# Swapping side chains in an antibody Fv against a bacterial cytotoxin

An arginine at the end of a helix was the most distinctive residue of this site on the target, a bacterial cytotoxin. The starting Fv held it with a tryptophan and a glutamine from the heavy chain.

Target sequence: MEFIFTDRFKKSYKKLSKDEQKALHKKLSLMSRNTHHPSLRTKKVQGTNDIFECSVSMSIRMTWKYDRESIVLRVVGKHDEVLKNP

Starting design: VH: QVQLVQSGAEVKKPGASVKVSCKASGYTFDDGQISWVRQAPGQGIEWMGWIIPGEDYTNYAQKVQGRVTMTTDRSTSTAYMDLRSLRSDDTAVYYCARPYLDIDLTTTSYFTIDVWGQGTTVTVSS VL: DVVMTQSPLSLPVTLGQPASISCRSSQSFLGRSSKSYLNWFQQRPGQSPRRLIYKVSNRDSGVPDRFSGSGSGTDFTLKISRVEAEDVGFYYCMQSNPNRDTFGGGTKVEIK

Modelled complex:
Amino acid sequence: MEFIFTDRFKKSYKKLSKDEQKALHKKLSLMSRNTHHPSLRTKKVQGTNDIFECSVSMSIRMTWKYDRESIVLRVVGKHDEVLKNP
Amino acid sequence: QVQLVQSGAEVKKPGASVKVSCKASGYTFDDGQISWVRQAPGQGIEWMGWIIPGEDYTNYAQKVQGRVTMTTDRSTSTAYMDLRSLRSDDTAVYYCARPYLDIDLTTTSYFTIDVWGQGTTVTVSS
Amino acid sequence: DVVMTQSPLSLPVTLGQPASISCRSSQSFLGRSSKSYLNWFQQRPGQSPRRLIYKVSNRDSGVPDRFSGSGSGTDFTLKISRVEAEDVGFYYCMQSNPNRDTFGGGTKVEIK
């Protein structure tokens, strides 16, 4: 599946540390081949029909949705911040 | 410097198995993936499969499904490709390669292969 | 799955003359993004493949200007503007599919 990087995702990405960005790149690589890879710990966000979350690191999460054959990346950041506005 | 160093040449009889190793260096092994391909003498490149280290999540080409097992050893940064029930048409040079996902924060990312192993010649003959 | 078809399979060329290699995909790369996942690799005799071109037209580091890639949709081309002796070998197109890497059948470039 190919990724679509939203402006919101790009903005939140730039706030990540270099180590957090590296962890994200690893997760995106796994996700492109299997969005259900066990290490992603993919879950549907409660209260939404179509938004998913996965783990980037211990404290960092990202959200995304499917749009046909694409993965639309929505936001990445600290757990509480991400889930406040998925 | 990113490198993939493979095990040496092997000569096998039909019905035997071969296990080719691919040792990675110059990057964090757990952050990557390993693809395996082969090239029969005078022929093109045939994809065999890929593996993601740690979970040993794999995808195999249909032609070798059931005969191939790909594994990793994260402590030695080494990938393995085990091909069983060898036939004469399995004679080939076997390559490991590193697929790379380029993320440039555009609307699209892309996959490529940026590093290749040196190849391992496997000969299957009576 | 996508099938990648290269032509010609054998390409004898005279030193200093141009060469052109075609690659056709069985399916268009007309996803949400118009960008293509097409790569070109060179394999010199007795060596492992090396990347020449990524994203259809971008030369990899250290690749001479005489190599250029073009195309869109299902039809892609690798050109060598002036063939040199070191260009002898096999050339492969490749599409990275989320499930697999798909190679073309290869084109042998040789000096006649």

All structures and binding effects here were computed rather than measured, and may be mistaken. Numbering is sequential along each chain, not by an antibody scheme. Binder residues are marked heavy or light; unmarked ones, like that arginine, R33, are the target's.

## Heavy D31E and light F29Y

The predicted consequence of heavy D31E with light F29Y was a large gain in binding. In CDR-H1, the aspartate had formed a salt bridge with K26, whereas the longer glutamate lay against K22 and H25 and hydrogen-bonded to the histidine. In CDR-L1, the phenylalanine had made no steady contact, and the tyrosine only grazed E69.

The pose shifted too, bringing heavy D30 against K26 and adding hydrogen bonds from heavy Q33 to S32 and heavy E55 to S39, while other contacts lapsed. Neither swap could be credited alone, and both entered the working design.

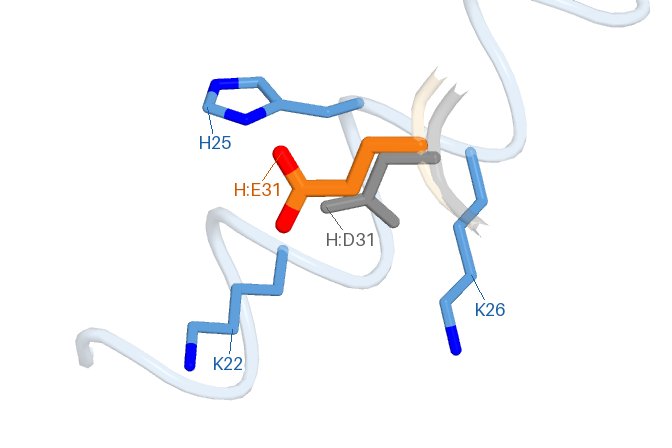
Heavy D31E beside target K22, H25 and K26, with the old binder laid onto the new pose, the old side chain gray, the new one orange and target residues blue. The close-ups each come from a single predicted structure, whose polar contacts are dashed; a bond that most other predictions lack is treated as absent in the text.

## Heavy S109P and light S33T

Heavy S109P with light S33T was flagged as probably binding far more loosely than the working design. Heavy S109, in CDR-H3, had paired backbone to backbone with F3 in a target strand, while light S33 had merely brushed E69. The variant could not be placed reliably, leaving no new contacts to read. Proline lacks an amide hydrogen and restricts the backbone, so it may have spoiled the strand pairing, though it was never tested alone. Both swaps were dropped.

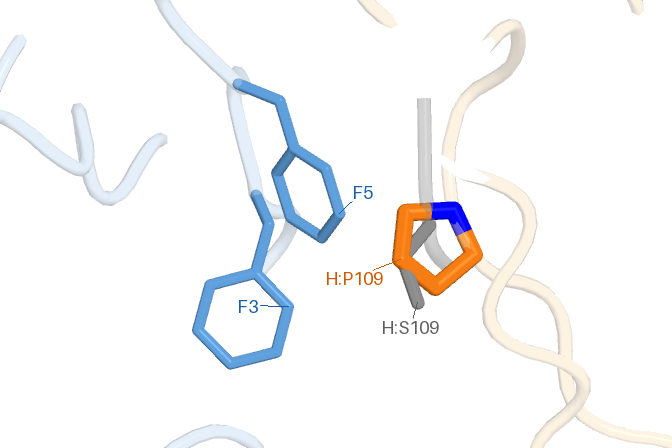
Heavy S109P with target F3 and F5.

## Heavy Y57T

Relative to the working design, heavy Y57T made the Fv a far poorer predicted binder. This CDR-H2 tyrosine had covered L30, N34 and H37 and hydrogen-bonded to N34; threonine scarcely reached H37. The pose moved, and heavy E31 lost its hold on H25. A short side chain apparently could not replace the ring's reach and surface, so tyrosine stayed.

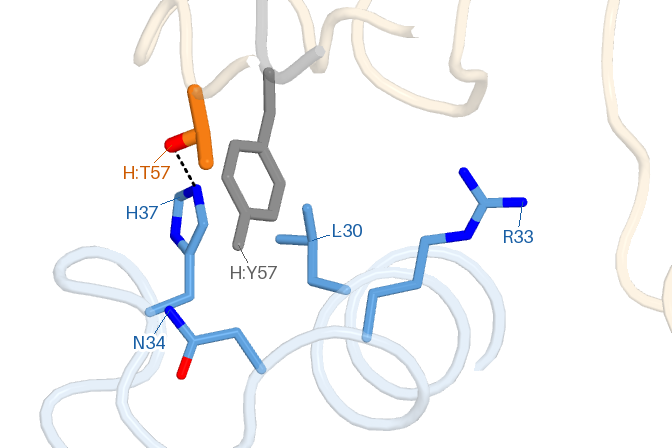
Heavy Y57T with target L30, R33, N34 and H37.

## Heavy I52F

There was reason to expect weaker binding from heavy I52F. The CDR-H2 isoleucine had rested on L30 and R33, and phenylalanine kept both and added S29. Elsewhere, heavy E55 gained a salt bridge with K26, but heavy D30 and heavy E31 came away from K26 and H25, respectively. The bulkier ring may have disturbed how CDR-H1 sat on the helix, and it was not kept.

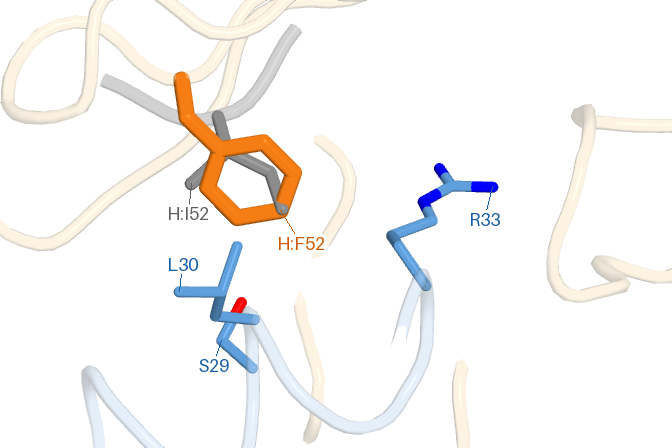
Heavy I52F with target S29, L30 and R33.

## Heavy T108S

For heavy T108S, the computed consequence was a large loss of binding. The CDR-H3 threonine had only skimmed E2, F3 and F5, while serine hydrogen-bonded to E2 and the F3 backbone, so the local contacts did not explain the result. The pose shifted, however, and CDR-H1 again lost contacts with H25 and K26. Threonine, which was retained, perhaps helped shape the loop through its branched side chain.

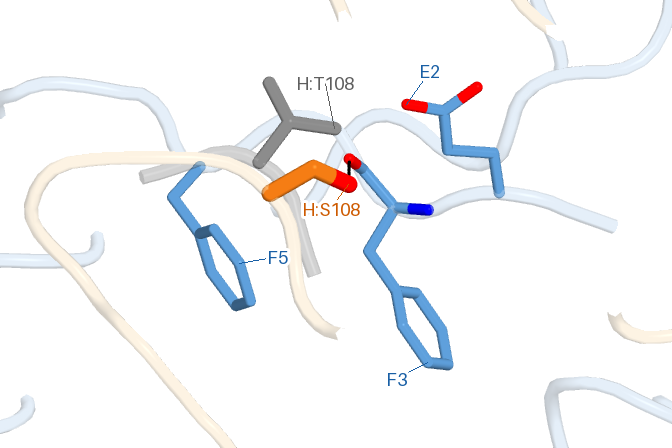
Heavy T108S with target E2, F3 and F5.

## Heavy F111L

Heavy F111L came out of the modelling as probably tighter than the working design. The CDR-H3 phenylalanine had leaned on S32, and leucine reached R33 as well. Heavy L105 regained a backbone hydrogen bond to K10 and light R32 returned to I4, although light P98 lost a backbone hydrogen bond to R33. The smaller, more flexible side chain may have fitted the end of the helix better. The swap was carried forward.

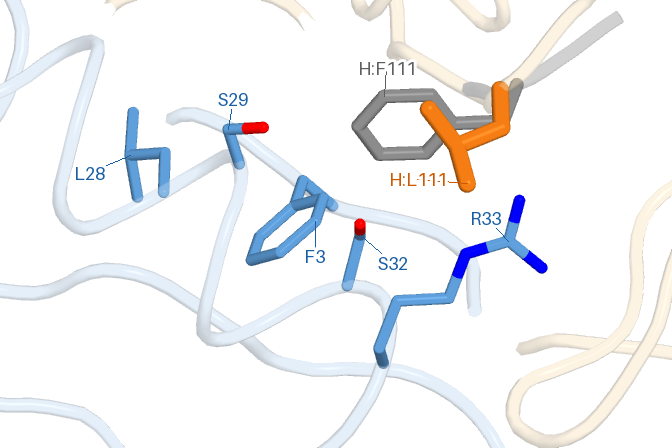
Heavy F111L with target F3, L28, S29, S32 and R33.

## Heavy E31L

Compared with the updated working design, heavy E31L gave a better predicted binder. Glutamate had lain against K22 and H25; leucine spanned those and K26, while heavy Y100 and the backbone of heavy L101 also engaged H25. Lysines have long hydrocarbon stems, so this positively charged patch plausibly rewarded nonpolar packing more than an opposing charge. Leucine joined the working design.

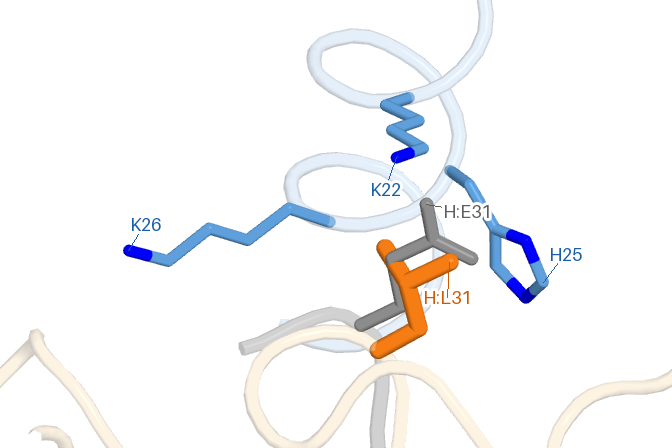
Heavy E31L with target K22, H25 and K26.

## Light L30Q

Light L30Q was expected to make binding neither stronger nor weaker. The CDR-L1 leucine had hovered at the edge of R68 and E69, whereas glutamine settled against E69 with a hydrogen bond between backbones. That loop may have been too exposed to water for the bond to add much. Leucine stayed.

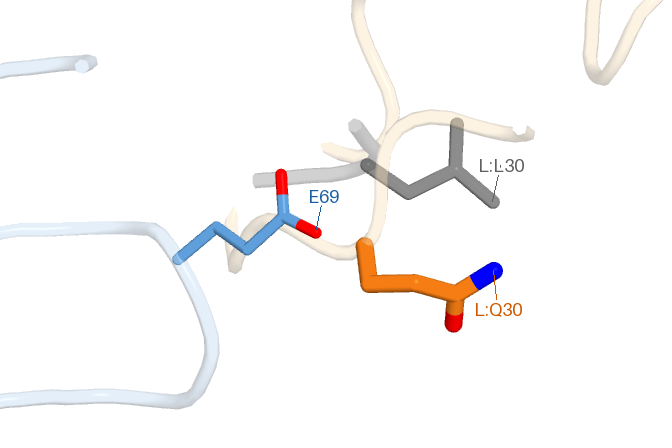
Light L30Q with target E69.

## Heavy S109A and light L30Q

Combining heavy S109A with light L30Q made no appreciable difference to predicted binding. Alanine preserved the serine's backbone pairing with F3 and its contact with F5, and glutamine again engaged E69. Heavy T107 gained a backbone bond with F5 while heavy T108 lost its hydrogen bond to E2, among other trades that may have cancelled out. Neither swap was kept.

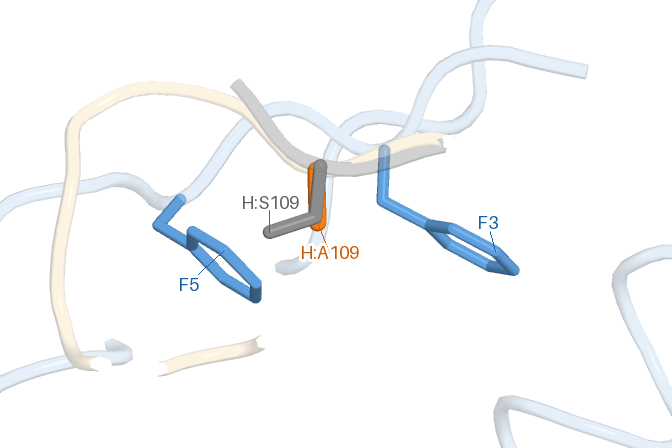
Heavy S109A with target F3 and F5.

## Heavy T28D and heavy Y110M

Heavy T28D with heavy Y110M was modelled as probably indistinguishable from the working design. In CDR-H1, aspartate turned a glancing contact with K22 into a salt bridge. In CDR-H3, methionine lay on E2, where tyrosine had hardly met M1 and E2. Surface salt bridges often barely repay the cost of shedding water, which may have applied here. The pair was set aside.

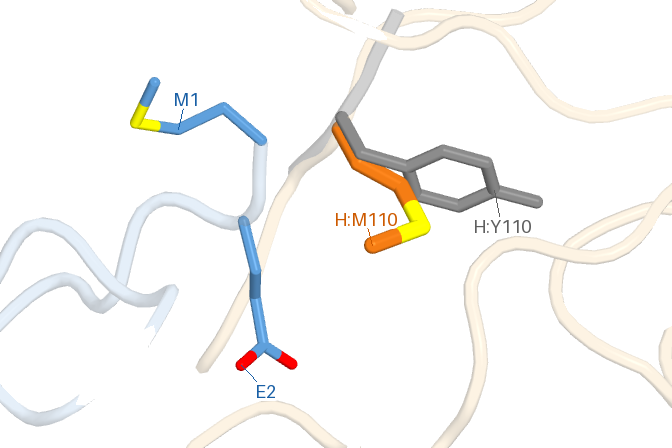
Heavy Y110M with target M1 and E2.

## Heavy S109A

On its own, heavy S109A yielded a binder predicted to equal the working design. Both residues paired with the F3 backbone and touched F5, suggesting that the main chain mattered here and the hydroxyl was dispensable. Serine remained.

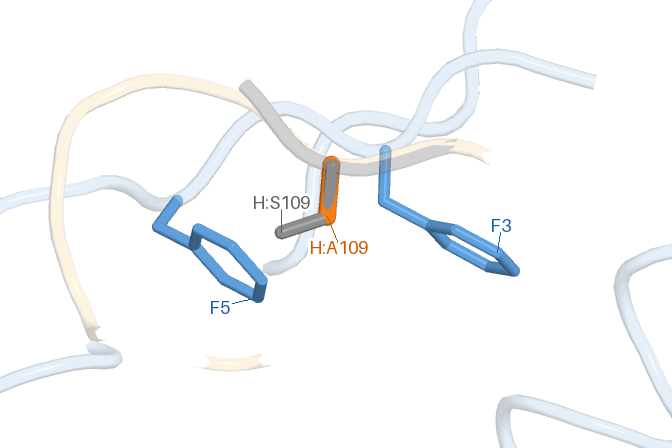
Heavy S109A beside target F3 and F5.

## Light Y37F

There was reason to expect unchanged binding from light Y37F. Either CDR-L1 ring sat against M1 and E2, so the tyrosine hydroxyl seemed to contribute little. The swap was not adopted.

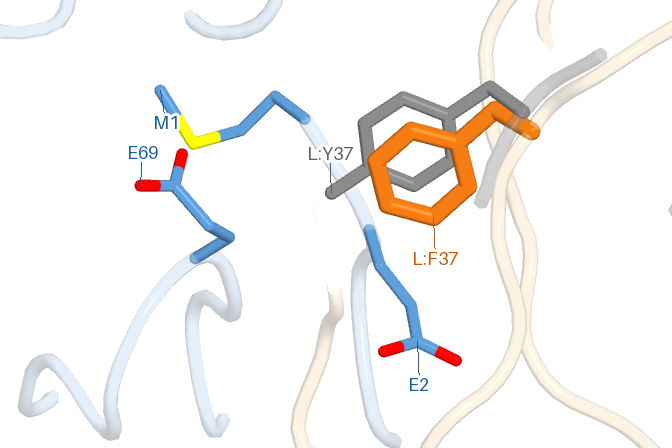
Light Y37F with target M1, E2 and E69.

## Light N97T

Light N97T had no clear computed effect on complex formation. This CDR-L3 position hydrogen-bonded to R33 through its backbone before and after, which probably explained the tolerance. Asparagine stayed.

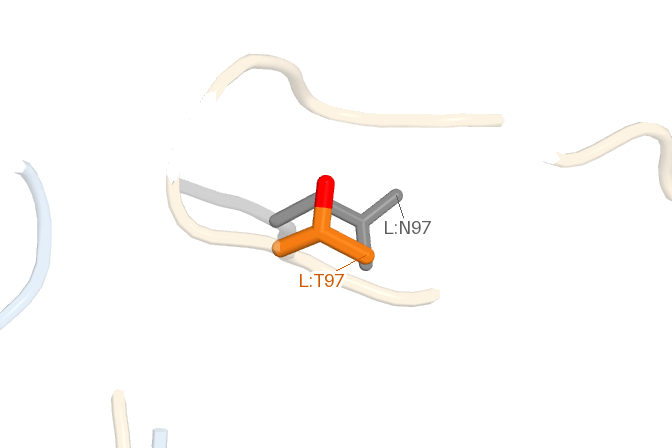
Light N97T, with no target residue close enough to be drawn.

## Heavy T107S

Heavy T107S was flagged as probably binding much like the working design. Threonine and serine alike only brushed F5 from CDR-H3, so the methyl group presumably had little to do. Threonine was retained.

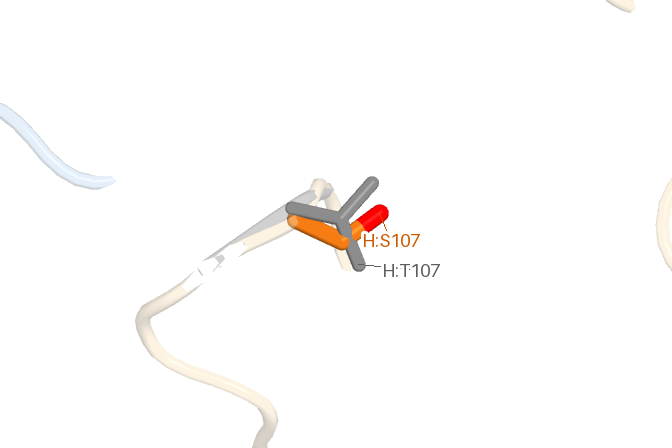
Heavy T107S, with no target residue near enough to show.

## Heavy T28D and heavy S109A

Against the working design, heavy T28D with heavy S109A gave an equivalent predicted binder. Aspartate again bridged to K22, which threonine had barely reached, and alanine maintained the contacts with F3 and F5. Once more the salt bridge brought no evident benefit, and neither swap was taken up.

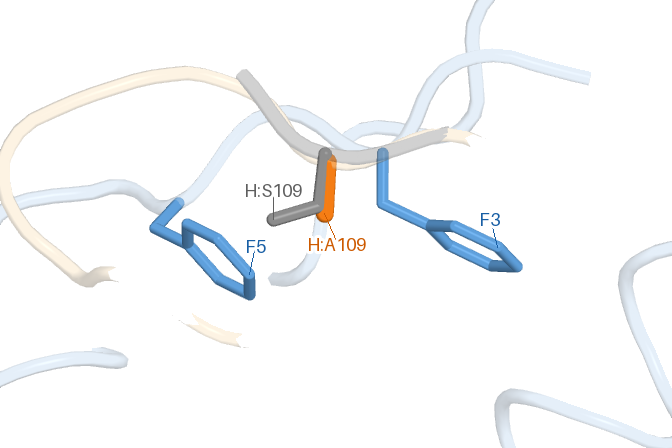
Heavy S109A alongside target F3 and F5.

## Heavy Y110M and light D101E

Heavy Y110M with light D101E was expected to leave binding about where it was. Methionine this time rested on M1, which tyrosine had only grazed, and the CDR-L3 glutamate kept the aspartate's salt bridge with R33. Light P98 gained a backbone bond to R33 as heavy Q33 lost its bond to S32, possibly an even trade. Both swaps were left out.

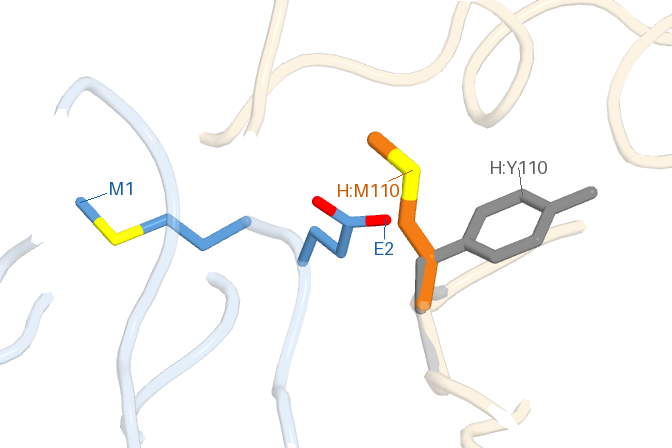
Heavy Y110M beside target M1 and E2.

## Heavy D31L, heavy F111L and light F29Y

The best design overall carried heavy D31L (by way of glutamate), heavy F111L and light F29Y. It was predicted to bind far better than the start, with a confidently modelled interface.

Final design: VH: QVQLVQSGAEVKKPGASVKVSCKASGYTFDLGQISWVRQAPGQGIEWMGWIIPGEDYTNYAQKVQGRVTMTTDRSTSTAYMDLRSLRSDDTAVYYCARPYLDIDLTTTSYLTIDVWGQGTTVTVSS VL: DVVMTQSPLSLPVTLGQPASISCRSSQSYLGRSSKSYLNWFQQRPGQSPRRLIYKVSNRDSGVPDRFSGSGSGTDFTLKISRVEAEDVGFYYCMQSNPNRDTFGGGTKVEIK

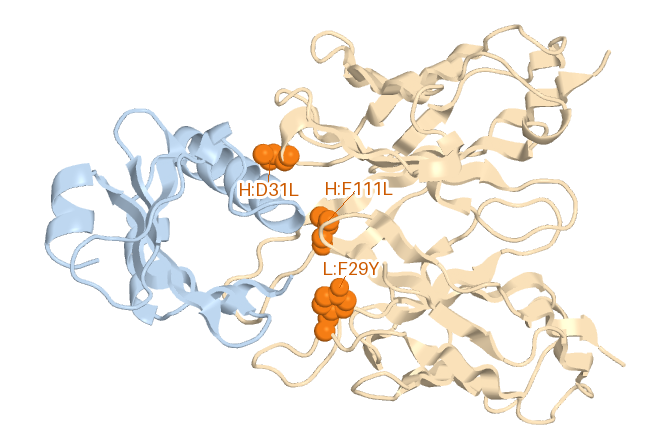
The whole final complex, with the target pale blue, the binder pale orange and side chains that differ from the start as orange spheres.

## What the predictions favored

Along the target helix, the predictions favored medium-sized aliphatic side chains: heavy L31 over K22, H25 and K26, heavy I52 on L30 and R33, and heavy L111 on S32 and R33. Just beyond it, N34 and H37 suited the long, hydrogen-bonding ring of heavy Y57. R33 was also held by heavy W50, heavy Q33 and an acid at light 101.

Heavy L101, I103 and L105, never swapped, covered the nonpolar surface of target F3, F5, Y13 and L28. Beside the target strand, the models preferred threonine at heavy 108 and accepted serine or alanine for backbone pairing at heavy 109.

Added polar contacts with K22 or E69 offered no clear predicted return. The changes to avoid were shrinking heavy Y57, enlarging heavy I52 to a ring, trimming heavy T108 to serine and, probably, placing proline at heavy 109.